# Substitutions in a minibinder against Peptidase M15A

The binder covered a surface of Peptidase M15A, from unclassified Caudoviricetes, made up of one face of a helix, the neighbouring strands and the loops around them. Variants of this 94-residue minibinder were compared round by round with the best design so far, termed the working design. All structures and binding effects described here were predicted by computation, and none was measured in a laboratory.

Target sequence: MKAPSTKNFNIKTDPKIGCTCGDERCTKPTLTQLTLDRAQAMRNDLNQSMVINSGARCQFHPDEVHRAAGTGDHQKCETIDFKCNDEALETKIKVLAGRYGATRVAGGAYCGFVHCCFGETERTDVPTWSYK

Starting binder sequence: MKVEITKEELIELAIEIAKVIVENPEESGYSEEELELIEEQAEKVKKNIKYLNAFMVLLADFLENPELLKKVAEKYPKLSEEELKEIAKRFQKV

In silico complex, binder last:
């Protein structure tokens, strides 16, 4: 049983690919192979190191405990927060995320990361779909 | 202020914003490579609405540029500049 990995993204050397909450109940989820493959494609096109600030999260993660189990982007193991402190890098990450199939993007240099979700389902928690 | 817009209208708007960006490359700040990727993403959105949210998040900050906002309003006259700003805010800093 091999954990999902790519050339530049491996949980053995980059534990933030998985859940780092430290809770005894943590299921120790990790990103899907497809999600890592898309991140690897972004990394190849960007042609520079990309730092993962957060990958998969279990339901007990401090940023997830206020949600129903299984309902957060990170809990679905299809989402990566890439470190980002610079608007030029922000633009490149957002463009590449779109190229490689992101369906929800959030954040930016203002918050230090870009949240890239590669899930197949349109998220209803973004209010833009409810204004009709 | 609540501006009503359907999902179909939001797709149309996204496409027009993208066209304005591509047609005004110096004002956008995007490289030629980035502009090509914008065109690719616009095609994806036409084929599958699941890409619309990520695309609008990418595009919305450009409407903070008054020159681009004016050009979008000219190309998409269903909405005023004020209404376009209101819609763009829904996708900013999310």
């Amino acid at each position: 049983m091999k954990a999902p990995s790519t050339k530049n993204f491996n949980i053995k050397t980059d534990p933030k690919i998985g859940c780092t909450c430290g809770d005894e109940r943590c299921t120790k989820p990790t990103l899907t192979q497809l999600t890592l493959d898309r991140a690897q494609a972004m990394r190849n096109d960007l042609n520079q190191s990309m730092v993962i600030n957060s990958g998969a999260r279990c339901q007990f993660h401090p940023d997830e405990v206020h949600r129903a189990a299984g309902t957060g982007d990170h809990q679905k193991c299809e989402t990566i927060d890439f470190k980002c402190n610079d608007e030029a890098l922000e633009t490149k990450i957002k463009v590449l995320a779109g190229r490689y199939g992101a369906t929800r993007v959030a954040g930016g240099a203002y918050c230090g990361f870009v949240h890239c979700c590669f899930g197949e389902t349109e998220r209803t928690d973004v209010p833009t779909w409810s204004y009709k | 202020m609540k501006v009503e817009i359907t999902k179909e209208e939001l797709i149309e708007l996204a496409i027009e914003i993208a066209k304005v960006i591509v047609e005004n490359p110096e004002e956008s700040g995007y490289s030629e490579e980035e502009l090509e990727l914008i065109e690719e993403q616009a095609e994806k959105v036409k084929k599958n609405i699941k890409y619309l949210n990520a695309f609008m998040v990418l595009l919305a900050d450009f409407l903070e540029n008054p020159e681009l906002l004016k050009k979008v309003a000219e190309k998409y006259p269903k909405l005023s500049e004020e209404e376009l700003k209101e819609i763009a805010k829904r996708f900013q800093k999310v």

In the starting model, binder helix 2 lay against target residues V95, G98 and R99. Binder helix 3 reached from target K94 and V95 to the strand formed by T103, R104 and V105, while the binder's C-terminal tail met target A106 and Y110. Every substitution below was made in the binder.

## 1. K7I

In the comparison of K7I with the working design, the predicted advantage went to the working design. K7, in binder helix 1, had formed a salt bridge with target E122, and with isoleucine the binder could not be placed reliably. Loss of that charge pair may have mattered in this background. K7 was retained.

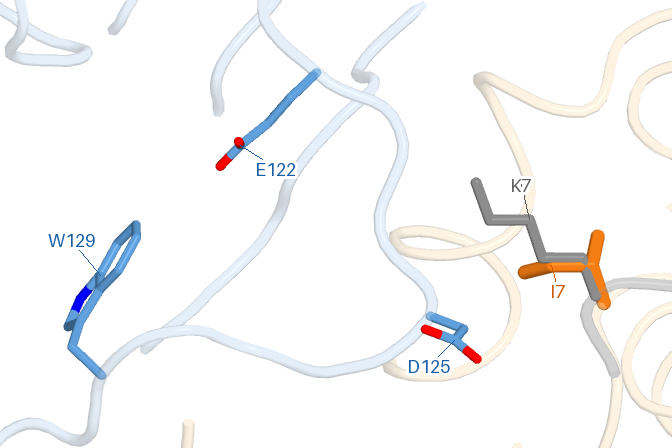
K7I with the old side chain in gray, the new one in orange, and target E122, D125 and W129 in blue. These views use one predicted model apiece and draw its polar contacts as dashes; the text goes by what most predictions agree on, which may be fewer bonds.

## 2. V57M

Against the working design, V57M was predicted to give a far poorer binder. V57, in binder helix 3, had rested against target K94 and V105, whereas the methionine variant had no well-defined binding mode. The longer side chain probably lacked room between the binder helix and the target. The substitution was dropped.

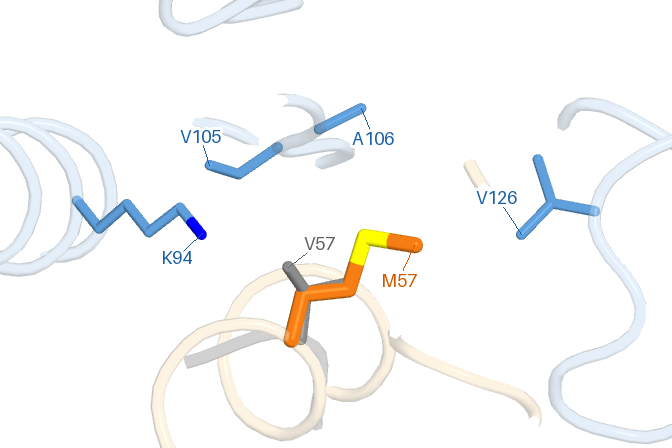
V57M beside target K94, V105, A106 and V126.

## 3. V57L

The next substitution, V57L, greatly hurt predicted binding. Valine's contacts with target K94 and V105 again gave way to an uncertain placement, and valine was kept. Leucine and methionine are both hydrophobic and both larger than valine, which pointed to size as the shared difficulty.

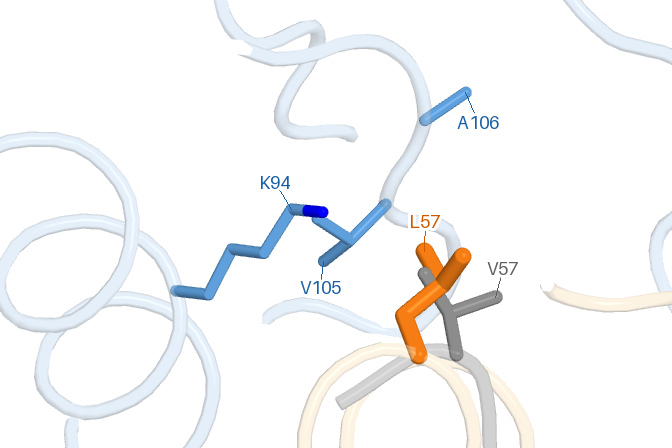
V57L with target K94, V105 and A106.

## 4. N53F

Versus the working design, the N53F variant was predicted to be the weaker binder. N53, in binder helix 3, had only grazed target T103, R104, V105 and T128. Phenylalanine yielded no dependable model of the complex, perhaps because a rigid ring could not fit where a small polar group skirted the strand. N53 stayed.

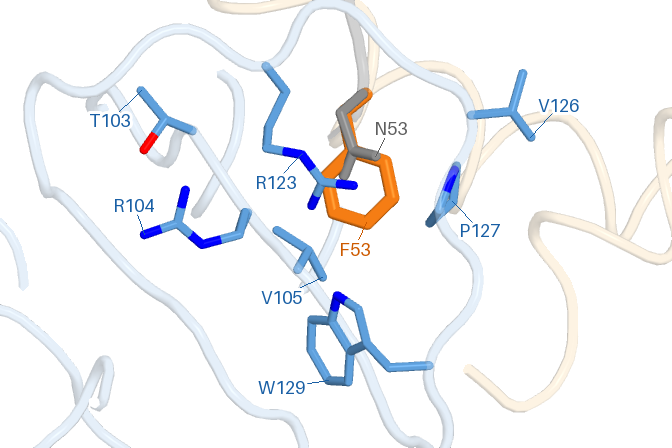
N53F near target T103, R104, V105, P127 and W129.

## 5. K50Y

When introduced into the working design, K50Y severely impaired predicted binding. K50, early in binder helix 3, had leaned on target T103 and formed a salt bridge with target E120. The variant's position on the target was unresolved, and it was set aside. Tyrosine removed the positive charge and added bulk, either of which could have been responsible.

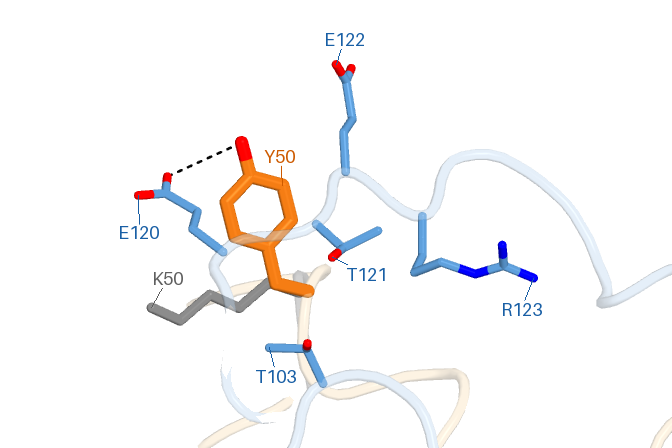
K50Y with target T103 and E120 through R123.

## 6. R90L

The binder bearing R90L was expected to hold the target about as well as the working design. R90, in binder helix 5, had brushed target T128, while leucine packed against target P127 and W129. Binder E4 and Y30 gained contacts with target S130 and V95, respectively, but binder Y51 lost its contact with target T103. These changes may have offset one another, and R90 was retained.

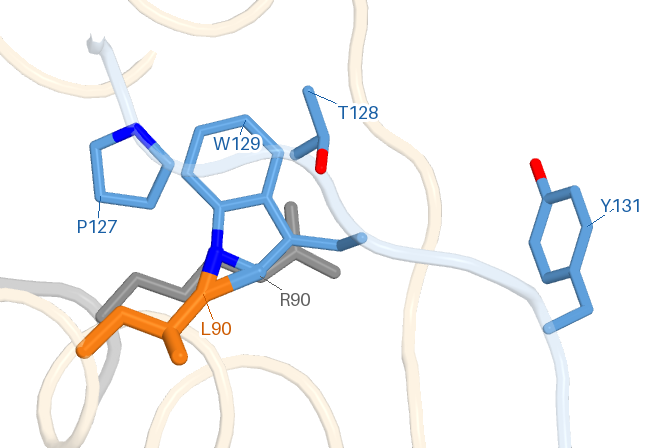
R90L among target P127, T128, W129 and Y131.

## 7. Y51K

Between Y51K and the working design, the predicted advantage lay heavily with the working design, which was kept. Y51, in binder helix 3, had covered target G101 and T103, and the lysine variant could not be docked with confidence. A flat ring can lie over the backbone exposed at a glycine, a role for which a flexible, charged chain was probably ill suited.

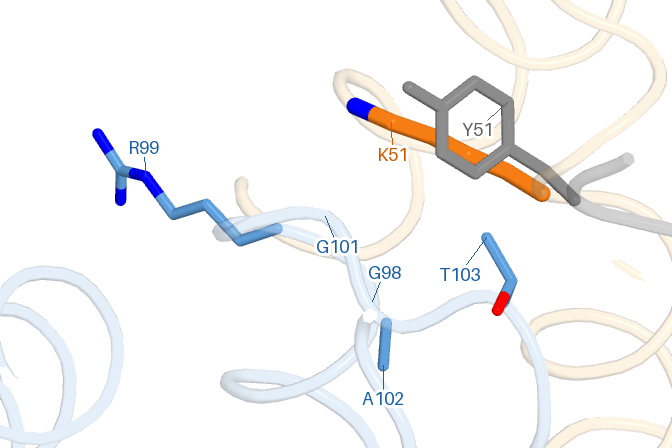
Y51K beside target G98, R99, G101, A102 and T103.

## 8. T6Q+I49L+A54M

Against the working design, T6Q+I49L+A54M was predicted to give a much poorer binder. Binder T6, in a loop, and I49, in helix 3, had made no steady target contact, whereas A54 in helix 3 had sat against target T103, R104 and V105. No reliable complex emerged. Crowding of the strand by methionine was a plausible cause, although it was not tested alone. All three substitutions were discarded.

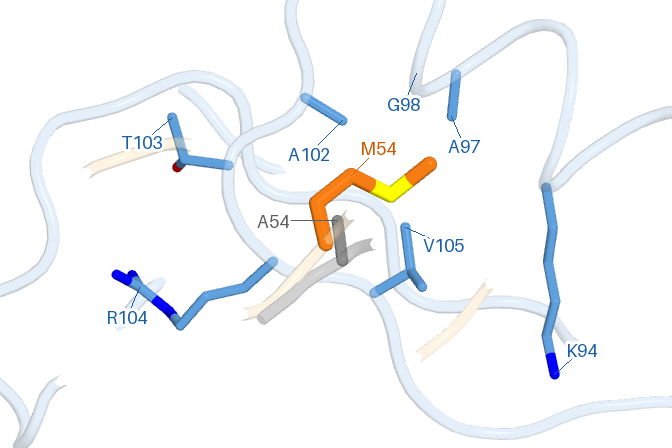
A54M with target K94, G98 and A102 through V105.

## 9. I38M

As for I38M, it left predicted binding essentially unchanged. Neither side chain made steady contact with the target from this position in binder helix 2, which may explain the tolerance. Elsewhere, binder Y30 gained a contact with target V95, and binder L58 lost one with target K94. I38 was retained.

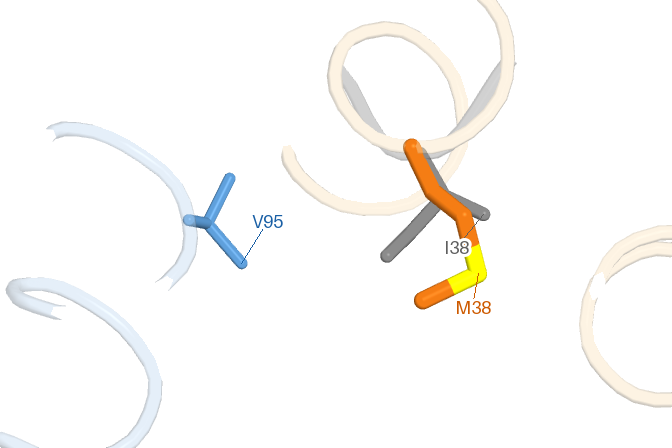
I38M shown with target V95.

## 10. Y51I

Versus the working design, the Y51I variant was predicted to be by far the weaker binder. Tyrosine had lain on target G101 and T103, but isoleucine left the binder's placement in doubt and was not adopted. Together with Y51K, this suggested that the site depended on tyrosine's broad ring or its reach, for which hydrophobicity alone was no replacement.

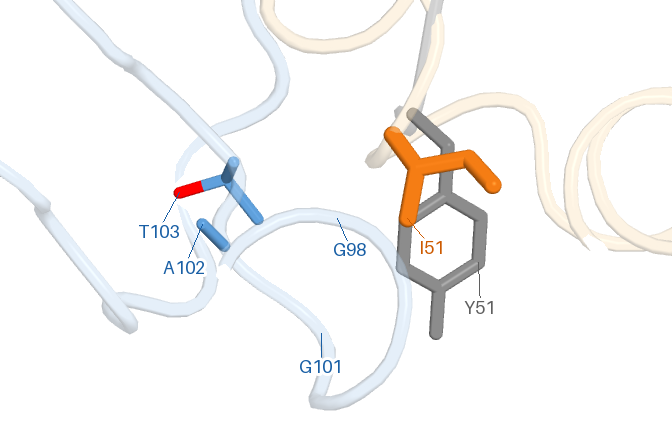
Y51I beside target G98, G101, A102 and T103.

## 11. E34V

When introduced into the working design, E34V improved predicted binding. E34, in binder helix 2, had lightly touched target T91, K92 and V95, and valine still only skimmed T91 and V95. Elsewhere, binder Y30 gained a hydrogen bond to target T91, binder E40 and R90 gained packing against target R99 and W129, respectively, and binder L58 lost contact with target K94. A compact, nonpolar group may have suited this face of the target helix better than a carboxylate, though the benefit could have been indirect. The variant became the working design.

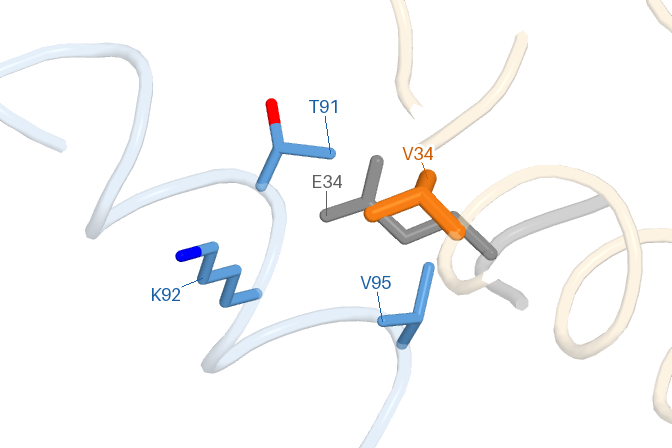
E34V with target T91, K92 and V95.

## 12. L37K

The binder bearing L37K was expected to hold the target far less well than the working design. L37, in binder helix 2, had packed against target V95 and R99. Lysine kept both contacts, added target L96 and formed a salt bridge with target D45. Binder D61 also paired with target K94, while binder E40 lost its packing against target R99. These contacts did not explain the decline, though partial burial of a charge may have been costly. L37 was kept.

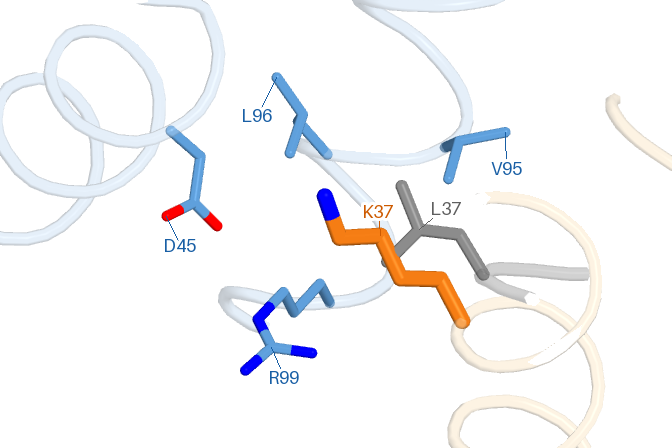
L37K among target D45, V95, L96 and R99.

## 13. E4K+I49K+K50A

When E4K+I49K+K50A was set against the working design, the latter held a large predicted advantage and was retained. Binder E4, in the N-terminal loop, had formed a salt bridge with target K132, whereas lysine there made no steady contact. Binder position 49 stayed off the interface. Alanine gave up the packing and salt bridge of K50 and merely grazed target T103, E120, T121 and E122. The lost charge pairs offered a likely explanation, but their effects could not be separated.

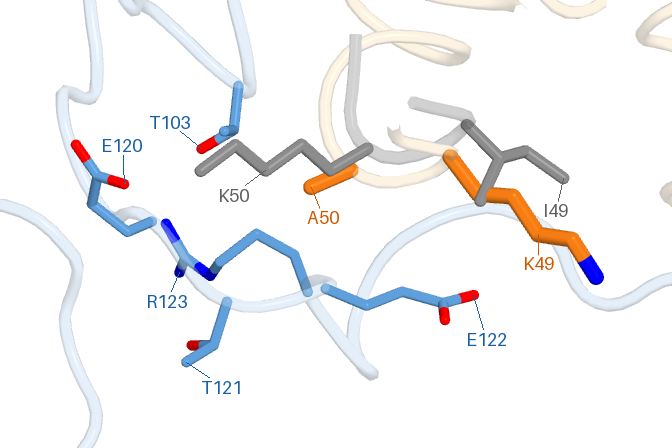
K50A and I49K with target T103 and E120 through R123.

## 14. V57G

Against the working design, V57G was predicted to give a far better binder. Valine had rested on target V105, whereas glycine formed a backbone hydrogen bond to target K94. Binder A54 gained contact with target A102 and a backbone-to-backbone hydrogen bond with target T103, and binder L58 regained target K94. Packing was lost from binder E40, A54 and K93 to target R99, V105 and Y110, respectively.

Removing the side chain probably let helix 3 settle closer to the target, outweighing glycine's usual cost in a helix. This reading also fitted the results for the larger methionine and leucine. V57G was carried forward with E34V.

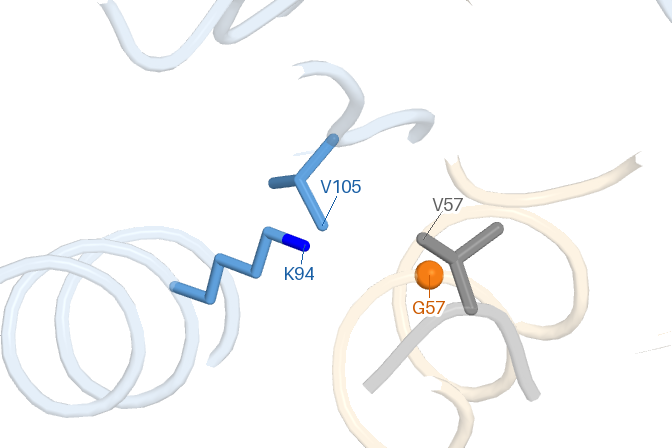
V57G beside target K94 and V105.

## 15. L37W

The next substitution, L37W, sharply reduced predicted binding. Leucine had nestled against target V95 and R99, but tryptophan produced no trustworthy arrangement of the two proteins and was rejected. Alongside L37K, this suggested a site suited to a medium-sized, nonpolar side chain.

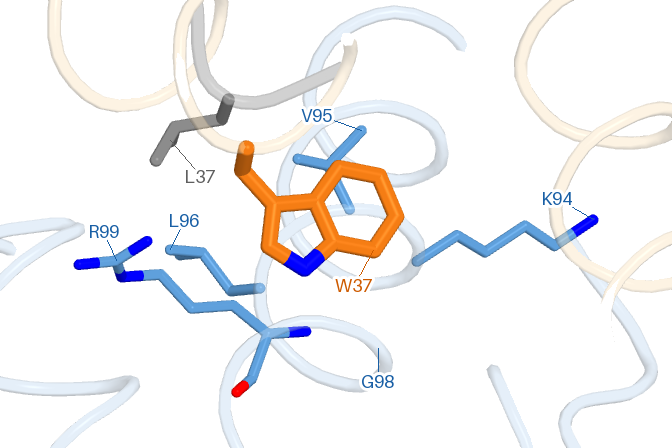
L37W with target K94, V95, L96, G98 and R99.

## 16. K7E

Versus the working design, the K7E variant was predicted to be about as good a binder. Binder K7 had no steady target contact in this background, and glutamate only brushed target P127 and S130. Unlike K7I earlier, this substitution broke no salt bridge, which may explain why even a charge reversal was tolerated. K7 was retained.

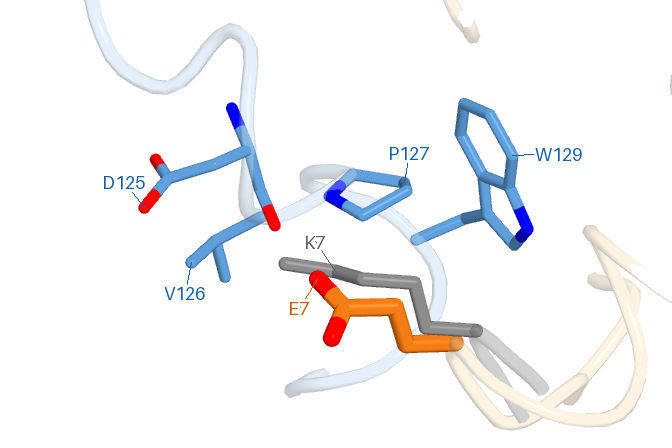
K7E near target D125, V126, P127 and W129.

## 17. Q41I+F62W+Q92I

When introduced together, Q41I+F62W+Q92I strongly impaired predicted binding. In binder helix 2, I41 kept glutamine's contact with target G98 and added V95. In helix 3, W62 lost phenylalanine's contact with target T91. In helix 5, I92 lost the hydrogen bonds that the Q92 backbone had made to target G107 and Y110.

Hydrogen bonds from binder K44 to target G98 and from binder K93 to target R104 also disappeared, as did packing of binder R90 against target P127. Such scattered losses suggested a shift of the binder that could not be assigned to one substitution. The working design was unchanged.

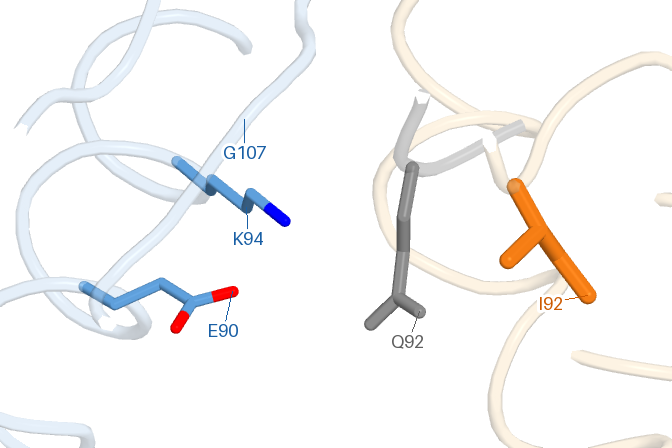
Q92I shown with target E90, K94 and G107.

## 18. I49P+L58V+E64K

The binder bearing I49P+L58V+E64K was expected to hold the target better than the working design. All three positions lay in binder helix 3. P49, like isoleucine, made no steady target contact, and V58 kept leucine's contacts with target K94 and V95. E64 had sat near the like-charged target E87, whereas K64 formed a salt bridge with target E90. Binder G57 lost its hydrogen bond to target K94, and binder R90 its contact with target P127.

Exchanging repulsion for attraction plausibly helped, but the smaller valine or the proline near the start of the helix could also have contributed. All three were carried forward.

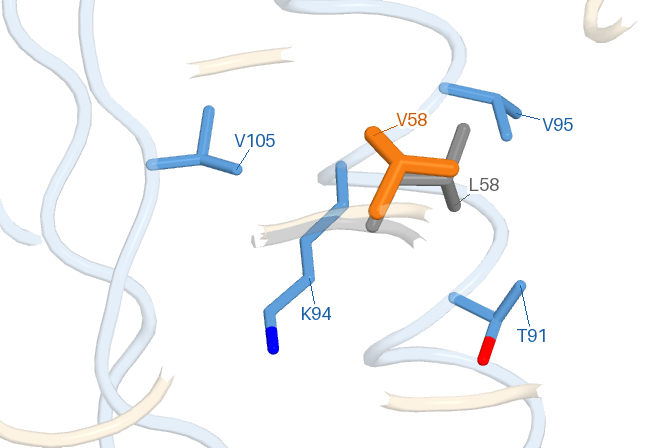
L58V among target T91, K94, V95 and V105.

## The best design and the target's preferences

The best design overall carried E34V+I49P+V57G+L58V+E64K. It was predicted to bind far better than the starting design, and its interface was modelled with confidence.

Final binder sequence: MKVEITKEELIELAIEIAKVIVENPEESGYSEEVLELIEEQAEKVKKNPKYLNAFMGVLADFLKNPELLKKVAEKYPKLSEEELKEIAKRFQKV

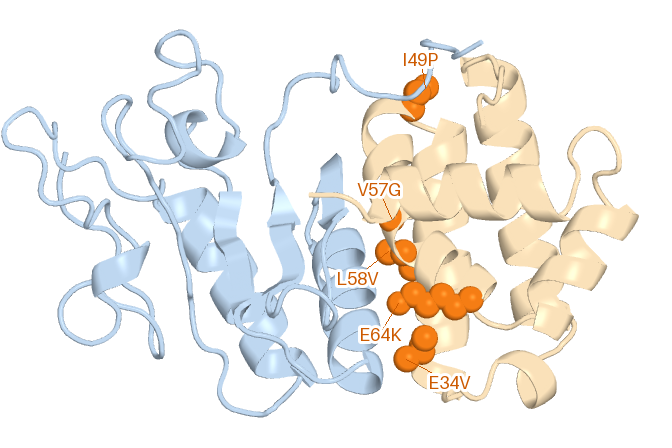
The whole final complex, with the target in pale blue, the binder in pale orange and side chains that differ from the start as orange spheres.

The predictions favored a close approach of binder helix 3 to target K94 and the T103–V105 strand. Glycine did best at binder position 57, where side chains larger than valine were strongly disfavored. Added bulk also fared poorly at position 53 and, within a combined change, at 54. Nearby, the models preferred binder Y51 over target G101 and T103, and binder L37 against target V95 and R99. Neither position accepted lysine or the hydrophobic alternative tried. Valine was preferred to glutamate at binder position 34.

Around this core, the predictions favored designs with complementary charges, pairing binder K50 with target E120 and binder K64 with target E90, although K64 was never tested alone. The best model also held target R99 through binder E40 and K44, target T91 through binder Y30, D61 and F62, and target R104, G107 and Y110 through the binder's C-terminal backbone, though the individual worth of these contacts was not established. Overall, the predictions favored keeping these polar anchors while avoiding extra bulk along the target strand and new charge on its nonpolar patches.